The target is a cyanobacterial excinuclease ABC C subunit domain protein, or possibly one domain of it: MPTNDSDLQIQARRILDAIAFIPFEQCQPLTRGFETIPARPGIYAIRHRTDGLLYIGKTKSLRGRFSGGHKAFLWAWLDKYSAEDIRIAVQTISHWQNPALLLELEAIILRATEPPYNVQIPTEM

The starting design is a 92-residue minibinder: SEIDKLIEELKKQMLINEDKSDEIYDYLIDKFNLNMLDLKEKEAKAKKKGKEKLIKKVKIEALKIMIEQLKTNDPKEIKKLLKKQQKVIDKL

This is the structural model for those sequences.
């Protein structure tokens, strides 16, 4: 079985390792243009230096998602976080053409992590 | 505090508008992100000059304008409020 629940858990774990558990200093700082982020589909995390994972989302374009601002950035600033303490980590995904698989991977990751801003800000699947 | 109350009201208005999810709301979120970055930069400079009372006054007024923009459905009024918002932030 090339795609089963065990394979999905392994894929979800690899994505989570890439966006939630890499060192904060390796995450991308907030910039005005986000030029270092690829314009490709993927899953991303918004990270805080000491409070950890704030938000996880998916998008058809990682660069495009951040070019106009993000609701979670605004929420973090309203919670008095400093911009220097907010970074993003991204993982490109080659499977964007299979939306059921992407929804299931995202669901596994969100259930395992329950980031506070995903709970507080309505998330569109 | 008054700022904390305004932050909670702004979050409430964002949740109400998120449920409606339209092009005007998405536009306002983008502008709010830019406004908050500008405000944080100017706040840091103003703090070094000991202008804590001005910082508080500007933050209160900026938050009030953001709340007003979310309650307004008229793009013409939103543009007027965006200009007012920039003038408020520029006081720092």
């Amino acid at each position: 079985m090339p795609t089963n629940d065990s394979d999905l858990q392994i894929q979800a774990r690899r994505i989570l390792d890439a966006i939630a558990f890499i060192p904060f200093e390796q995450c991308q700082p907030l910039t005005r243009g986000f030029e270092t982020i690829p314009a490709r589909p993927g899953i991303y995390a918004i990270r805080h230096r000491t409070d950890g994972l704030l938000y996880i989302g998916k998008t058809k374009s990682l660069r495009g998602r951040f070019s106009g601002g993000h609701k979670a950035f605004l929420w973090a600033w309203l919670d008095k976080y400093s911009a220097e303490d907010i970074r993003i980590a991204v993982q490109t995904i080659s499977h964007w053409q299979n939306p059921a698989l992407l929804l299931e991977l995202e669901a596994i990751i969100l259930r395992a992590t329950e980031p506070p801003y995903n709970v507080q800000i309505p998330t569109e699947m | 505090s008054e700022i904390d109350k305004l932050i909670e009201e702004l979050k409430k208005q964002m949740l109400i508008n998120e449920d409606k999810s339209d092009e005007i709301y998405d536009y306002l979120i983008d502008k709010f992100n830019l406004n908050m970055l500008d405000l944080k930069e100017k706040e840091a400079k103003a703090k070094k000059k000991g202008k804590e009372k001005l910082i508080k006054k500007v933050k209160i007024e900026a938050l009030k304008i953001m709340i007003e923009q979310l309650k307004t459905n008229d793009p013409k009024e939103i543009k007027k409020l965006l200009k007012k918002q920039q003038k408020v932030i520029d006081k720092l």

The site centers on a helical stretch of the target that presents hydrophobic Leu74, Trp75, Trp77 and Leu78. Target Gly68, Gly69, His70 and Lys71 precede this patch, and charged Asp79 and Lys80 follow it. The binder lays its first two helices across this surface.

Every structure and outcome here is computed, with no laboratory measurement behind it. All mutations are in the binder, and each variant is compared with the parent sequence, the best design so far.

Problem: Binder Leu10 rests on target Leu78, Met14 covers target Leu74 and Trp75, and Glu41 grazes target Arg32. Does mutating leucine 10, methionine 14 and glutamate 41 to tryptophan impair binding?

Solution: Yes, predicted binding is impaired, and the parent sequence stays. The variant cannot be placed reliably on the target. Three bulky rings may crowd the interface, though their effects cannot be separated.

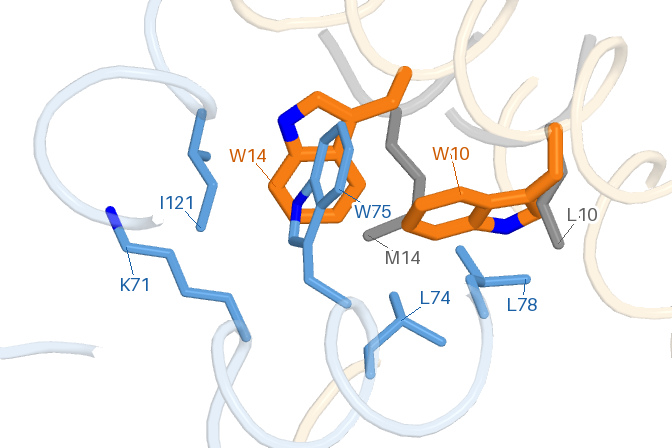
Methionine 14 and leucine 10 to tryptophan near target Leu74, Trp75 and Leu78, with old side chains gray, new ones orange and target residues blue. The close-ups each come from a single predicted structure, whose polar contacts are dashed; the text follows the consensus of the predictions, so the two can differ.

Problem: Binder Lys11 lies along target Trp75 and Leu78 and forms a salt bridge with target Asp79, while Leu15 also touches that tryptophan. Is binding impaired by lysine 11 to isoleucine plus leucine 15 to histidine?

Solution: Yes, impaired in the prediction, so both are dropped. No dependable arrangement emerges. Isoleucine cannot pair with aspartate, and polar histidine may suit the tryptophan's surface less well.

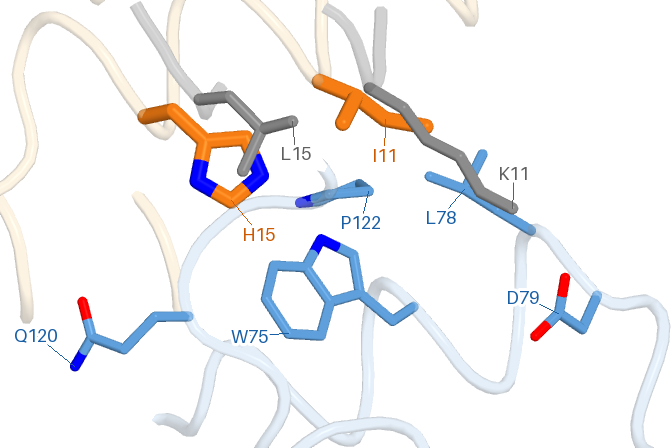
Lysine 11 to isoleucine and leucine 15 to histidine near target Trp75, Leu78 and Asp79.

Problem: Binder Asp4 pairs with target Lys80, and Leu10 meets target Leu78. Is aspartate 4 to proline, with leucine 10 to phenylalanine, harmful or helpful?

Solution: Harmful to predicted binding, apparently, and neither is kept. The new contacts are uncertain. Proline removes a charge and may disturb the first helix, while phenylalanine may be too large.

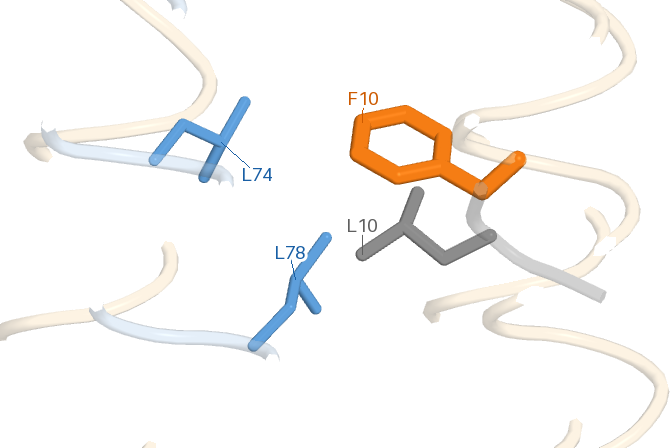
Leucine 10 to phenylalanine beside target Leu74 and Leu78.

Problem: On the binder's second helix, Asp30 touches target Gly68, and Leu37 has no regular partner. Does aspartate 30 to leucine, with leucine 37 to phenylalanine, impair binding?

Solution: Yes, modelled binding suffers, and the parent sequence stands. The complex is poorly defined, but leucine may be a poor match for the polar backbone exposed around that glycine.

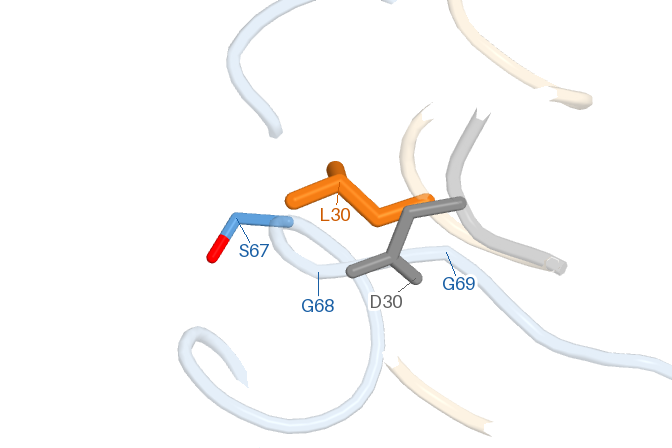
Aspartate 30 to leucine beside target Ser67, Gly68 and Gly69.

Problem: Binder Phe32 leans on target Leu74, while Leu37 and third-helix Leu63 make no lasting contact. Is binding impaired by phenylalanine 32 to tryptophan, leucine 37 to glutamate and leucine 63 to glutamine?

Solution: Yes, it is predicted to weaken, and the variant is discarded. Its placement is unresolved. The larger ring may fit badly, or losing two leucines may loosen the binder's own fold.

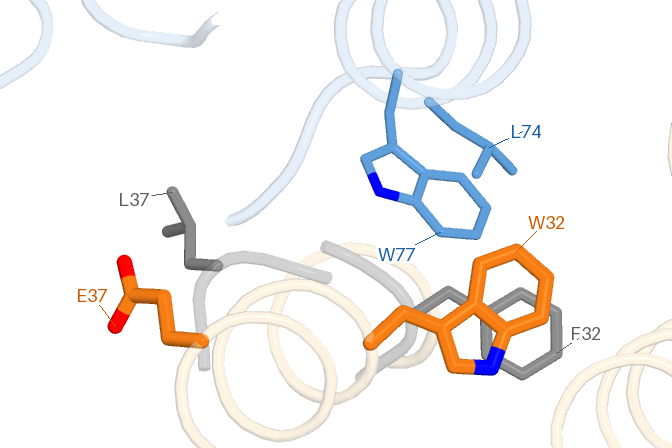
Phenylalanine 32 to tryptophan and leucine 37 to glutamate, with target Leu74 and Trp77.

Problem: Binder Asp4 and Lys11 form salt bridges with target Lys80 and Asp79, respectively. Is aspartate 4 to tyrosine, with lysine 11 to isoleucine, harmful or helpful?

Solution: Harmful, the prediction suggests, so both original residues stay. No trustworthy complex results, plausibly because the first helix gives up both of these charge pairs.

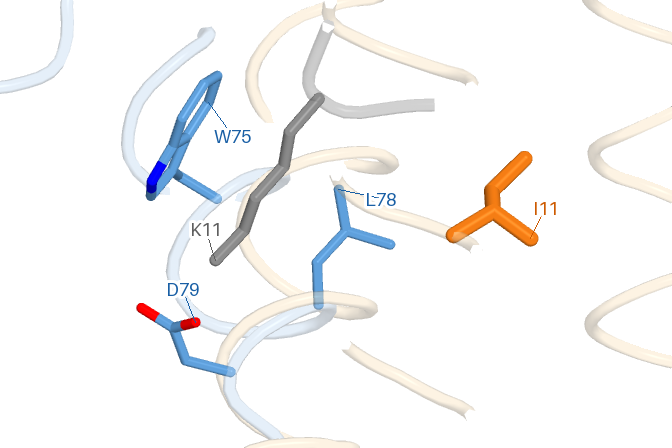
Lysine 11 to isoleucine, overlaid on the parent's pose, near target Trp75, Leu78 and Asp79.

Problem: Binder Ile7 touches target Leu78, Lys11 spans target Trp75, Leu78 and Asp79, and Ile29 meets target Lys71. Do isoleucine 7 to tyrosine, lysine 11 to threonine and isoleucine 29 to leucine impair binding?

Solution: Yes, computed binding declines, and none carries forward. The geometry is too uncertain to explain why, although threonine lacks both lysine's reach and its charge.

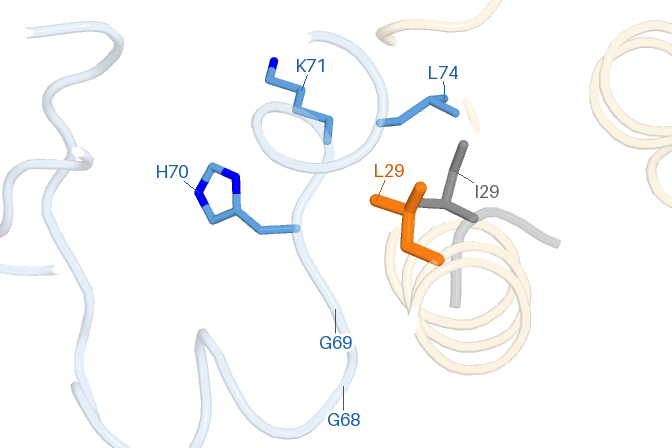
Isoleucine 29 to leucine near target Gly69, His70 and Lys71.

Problem: Binder Asp30 sits against target Gly68 and Phe32 against target Leu74, while Leu63 lacks a consistent partner. Is binding impaired by aspartate 30 to leucine, phenylalanine 32 to tryptophan and leucine 63 to isoleucine?

Solution: Yes, impaired as modelled, leaving the parent sequence unchanged. The binder finds no clear position. The first two mutations have each appeared in another losing variant, which casts suspicion on them without isolating either.

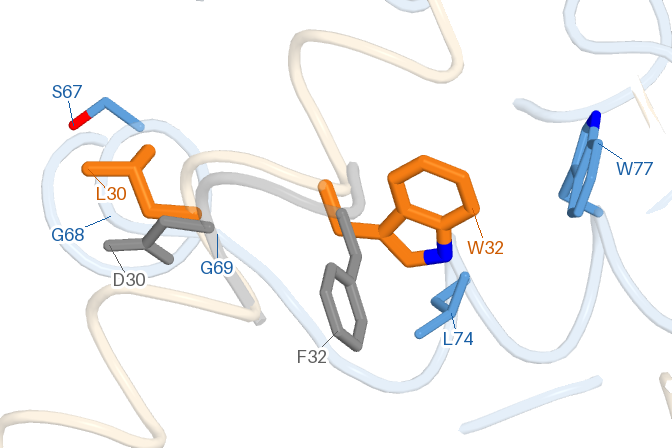
Aspartate 30 to leucine and phenylalanine 32 to tryptophan near target Gly68, Leu74 and Trp77.

Problem: On the second helix, binder Asp26 has no stable contact, and Met36 rests on target Trp77. Is aspartate 26 to glutamine, with methionine 36 to isoleucine, harmful or helpful?

Solution: Very helpful to predicted binding, and this becomes the parent sequence. Gln26 hydrogen-bonds to the backbone of target Gly68 and Gly69, and Ile36 touches both target Leu74 and Trp77. Binder Glu41 gains a salt bridge with target Arg32, and Ile29 and Asn33 add contacts with target His70 and Phe73, respectively, though Glu18 no longer lies against target Lys71.

Glutamine's longer arm and hydrogen-donating amide probably suit the backbone that glycines leave accessible, while branched isoleucine may fit the hydrophobic patch more snugly. Either or both could be responsible.

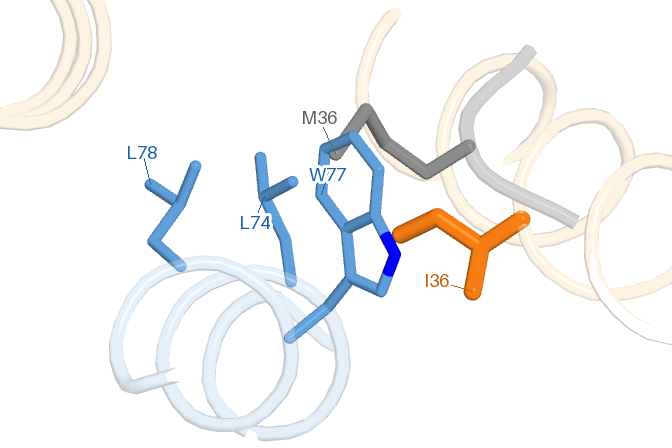
Methionine 36 to isoleucine near target Leu74, Trp77 and Leu78.

Problem: Binder Ile29 now lies across target Gly69, His70 and Lys71, and Ile36 against target Leu74 and Trp77. Does isoleucine 29 to glutamine, with isoleucine 36 back to methionine, impair binding?

Solution: Yes, predicted binding is severely impaired, so both isoleucines stay. The variant has no convincing fit, suggesting that compact hydrophobic side chains at one or both positions help seat the helix.

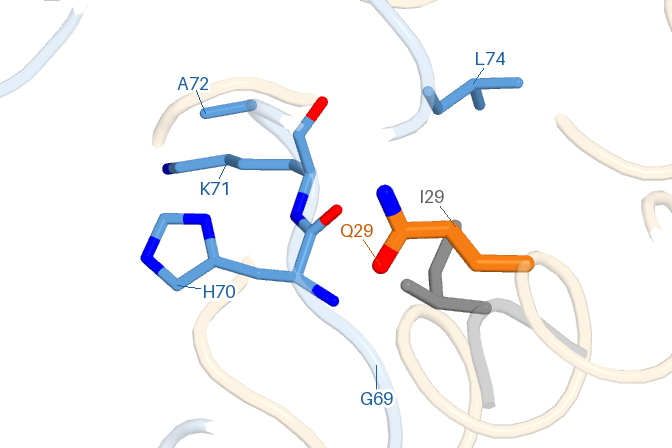
Isoleucine 29 to glutamine near target Gly69, His70 and Lys71.

Problem: Binder Ile36 touches target Leu74 and Trp77, Leu37 now meets target Arg32, and Met66 reaches target Trp77. Is binding impaired by isoleucine 36 to leucine, leucine 37 to glutamate and methionine 66 to leucine?

Solution: Yes, greatly so in the prediction, and all three are dropped. No reliable contacts can be read. The new leucines may have the wrong shape around the tryptophan, or glutamate may sacrifice useful nonpolar contact.

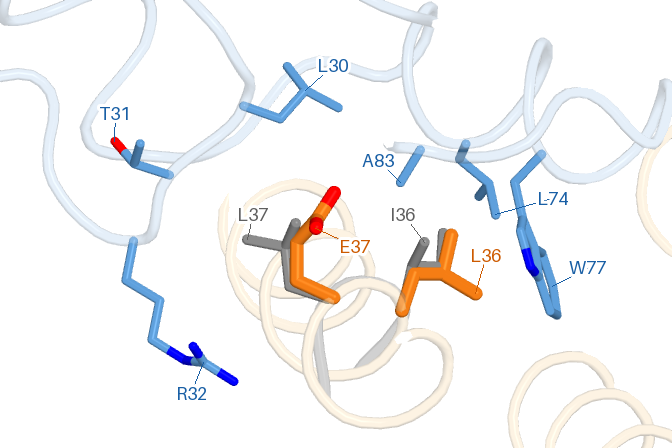
Isoleucine 36 to leucine and leucine 37 to glutamate, overlaid on the parent's pose, near target Arg32, Leu74 and Trp77.

Problem: Binder Leu10 touches target Leu78, Asp30 touches target Gly68, and Ala62 has no regular partner. Are leucine 10 to valine, aspartate 30 to arginine and alanine 62 to isoleucine harmful or helpful?

Solution: Helpful, apparently, with a large predicted gain that makes this the parent sequence. Val10 still meets target Leu78, and Ile62 only brushes target Trp77. Arg30 keeps the glycine contact and hydrogen-bonds to the backbone of target Ser67, while binder Asp38 gains a salt bridge with target Arg32. A long hydrogen-bond donor plausibly suits this exposed backbone better than aspartate or leucine does, but no mutation can be credited alone.

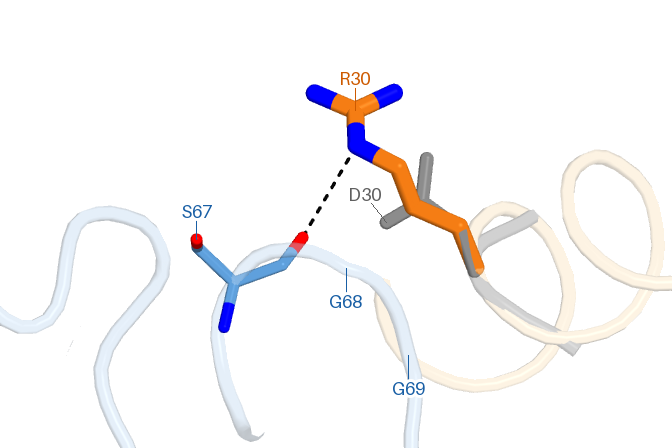
Aspartate 30 to arginine beside target Ser67, Gly68 and Gly69.

Problem: Binder Glu18 touches target Pro122, Glu41 pairs with target Arg32, and Met66 meets target Trp77. Do glutamate 18 to aspartate, glutamate 41 to aspartate and methionine 66 to phenylalanine impair binding?

Solution: No; predicted binding is left about the same, and the parent sequence is retained. Both aspartates keep the old partners, Asp18 adds a salt bridge with target Lys71, and Phe66 shifts to target Leu74. Conserving charge and hydrophobic character probably explains the tolerance.

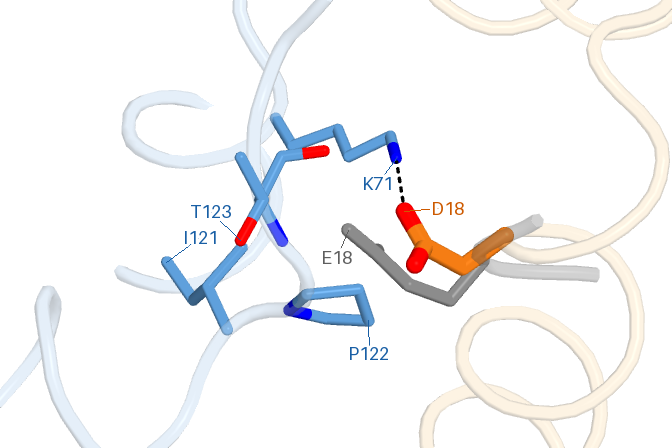
Glutamate 18 to aspartate near target Lys71 and Pro122.

Problem: Binder Tyr25 lies against target Lys71, and Lys40 against target Ala83 and Glu84. Is binding impaired by tyrosine 25 to leucine plus lysine 40 to glutamine?

Solution: Yes, computed binding is impaired, and neither is kept. The binder sits differently, with Leu25 on target Gly69 and His70 and Gln40 making no lasting contact. The original residues may help orient the second helix, with lysine's charge perhaps favoring the nearby glutamate.

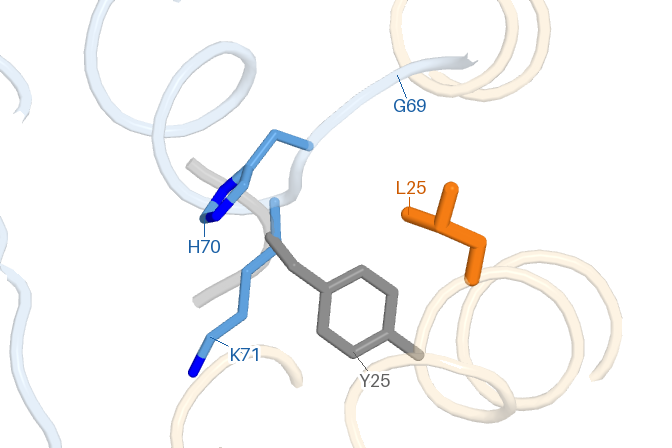
Tyrosine 25 to leucine near target Gly69, His70 and Lys71, with the parent overlaid on the variant's pose.

Problem: Binder Ile7 touches target Leu78 and Lys80, and Asp38 pairs with target Arg32. Is isoleucine 7 to leucine, with aspartate 38 to alanine, harmful or helpful?

Solution: Very harmful to modelled binding, so the parent sequence stays. Leu7 keeps the same partners, but Ala38 has none, and binder Ile29, Leu37 and Leu39 lose contact with target His70, Arg32 and Trp77, respectively. The missing salt bridge seems the likelier cause, though leucine's shape could contribute.

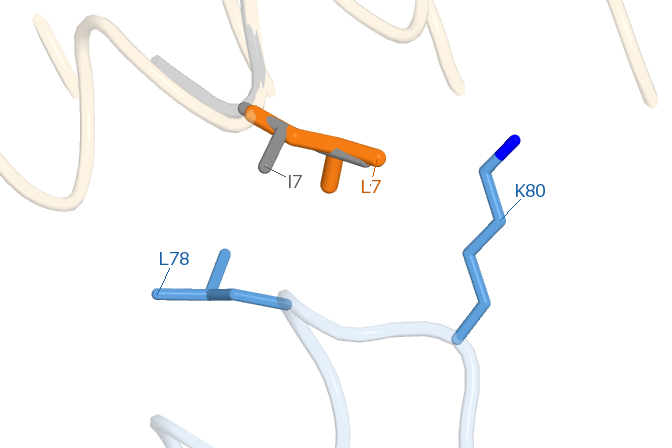
Isoleucine 7 to leucine beside target Leu78 and Lys80.

Problem: Binder Leu15 touches target Trp75 and Pro122, Arg30 engages target Ser67 and Gly68, and Leu37 covers the target loop at Leu30, Thr31 and Arg32. Do leucine 15 to tyrosine, arginine 30 to leucine and leucine 37 to isoleucine impair binding?

Solution: Yes, binding is expected to weaken, and the variant is set aside. Tyr15 and Ile37 keep the old contacts, and the tyrosine adds a hydrogen bond to the backbone of target Gln120. Binder Leu30 touches target Gly68 and Gly69 but loses the hydrogen bond to target Ser67, and binder Glu41 loses its salt bridge. Those polar losses may outweigh the gain.

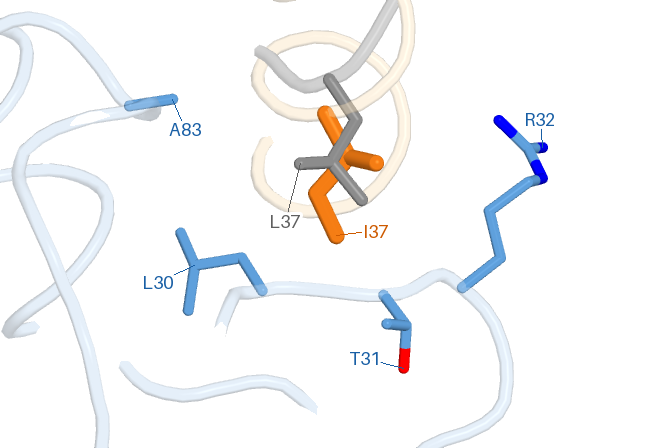
Leucine 37 to isoleucine beside target Leu30, Thr31 and Arg32.

Problem: Binder Lys11 engages target Trp75, Leu78 and Asp79, while Asn33 touches target Gly69 and Phe73 and hydrogen-bonds to the backbone of target His70. Is binding impaired by lysine 11 to asparagine plus asparagine 33 to serine?

Solution: Yes, predicted binding falls sharply, and both are dropped. Ser33 preserves the hydrogen bond, but Asn11 merely skims target Leu78, and binder Leu15 slips off target Trp75. Losing lysine's length and charge probably loosens the first helix, in keeping with the isoleucine and threonine variants.

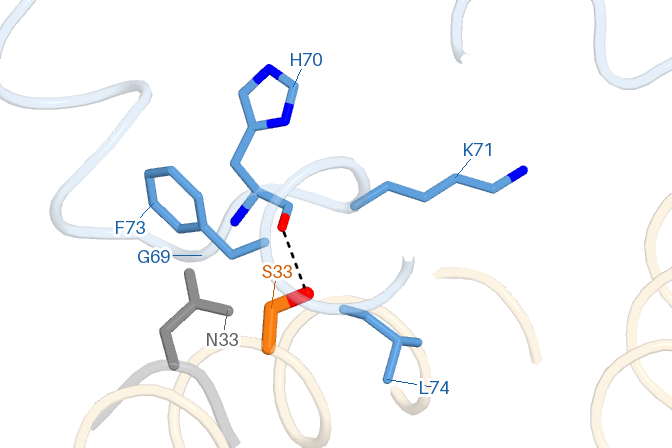
Asparagine 33 to serine near target Gly69, His70 and Phe73.

Problem: Binder Asp4 pairs with target Lys80, and Leu15 sits against target Trp75 and Pro122. Is aspartate 4 to tyrosine, with leucine 15 to tryptophan, harmful or helpful?

Solution: Strongly harmful in the prediction, and the parent sequence stands. With no well-defined complex, a lost salt bridge and crowding by the new tryptophan both remain possible reasons.

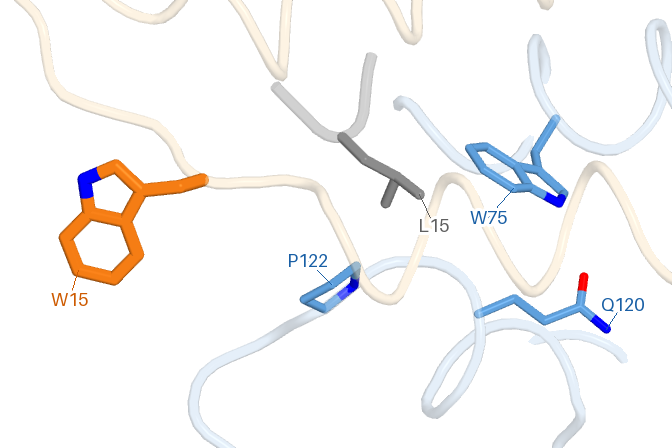
Leucine 15 to tryptophan, overlaid on the parent's pose, near target Trp75, Gln120 and Pro122.

Problem: Binder Lys11 runs across target Trp75 and Leu78 to Asp79, and Asn33 meets target Gly69, His70 and Phe73. Does lysine 11 to arginine, with asparagine 33 to leucine, impair binding?

Solution: No; predicted binding is essentially preserved, and the parent sequence remains. Arg11 keeps lysine's contacts and adds a hydrogen bond to the backbone of target Leu78. Leu33 gives up asparagine's hydrogen bond and nestles against target Phe34 and Phe73. Arginine apparently supplies the needed reach and charge, while hydrophobic contact may compensate at position 33.

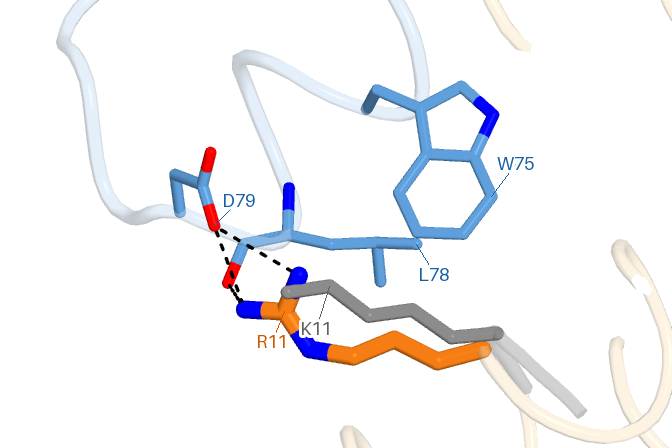
Lysine 11 to arginine near target Trp75, Leu78 and Asp79.

The best design overall carries leucine 10 to valine, aspartate 26 to glutamine, aspartate 30 to arginine, methionine 36 to isoleucine and alanine 62 to isoleucine. Its interface is modelled with confidence, and it is predicted to bind far better than the start.

Its sequence is: SEIDKLIEEVKKQMLINEDKSDEIYQYLIRKFNLNILDLKEKEAKAKKKGKEKLIKKVKIEILKIMIEQLKTNDPKEIKKLLKKQQKVIDKL

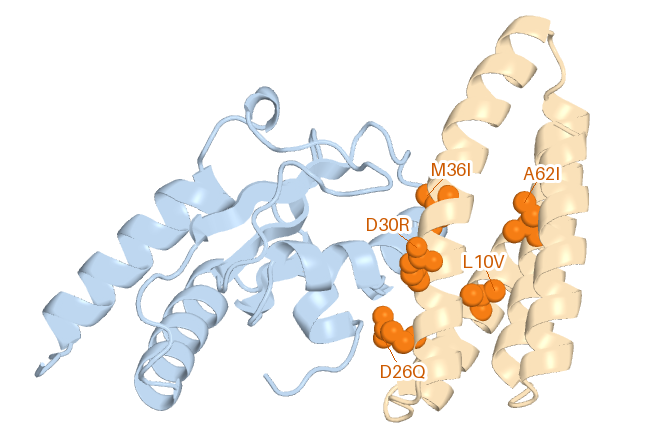
The whole final complex, with the target pale blue, the binder pale orange and side chains that differ from the start as orange spheres.

What, then, does this target want? The predictions favor hydrophobic cover for target Leu74, Trp75, Trp77 and Leu78, supplied chiefly by binder Ile7, Val10, Met14, Leu15, Phe32 and Ile36. Along target Ser67 to Lys71, they favor long hydrogen-bond donors, binder Gln26 and Arg30, flanking hydrophobic Ile29. At the rim they favor complementary charges: lysine or arginine at binder position 11 for target Asp79, aspartate at 4 for target Lys80, and acids at 38 and 41, beside nonpolar Leu37, for target Arg32. Binder positions 18, 33 and 66 appear to allow some variation.

The predictions disfavor variants that remove those charges, put leucine at binder position 30 or glutamate at 37, or add bulky aromatic residues to the first helix's contact face. Because every variant combines mutations, these preferences are inferences from the series as a whole.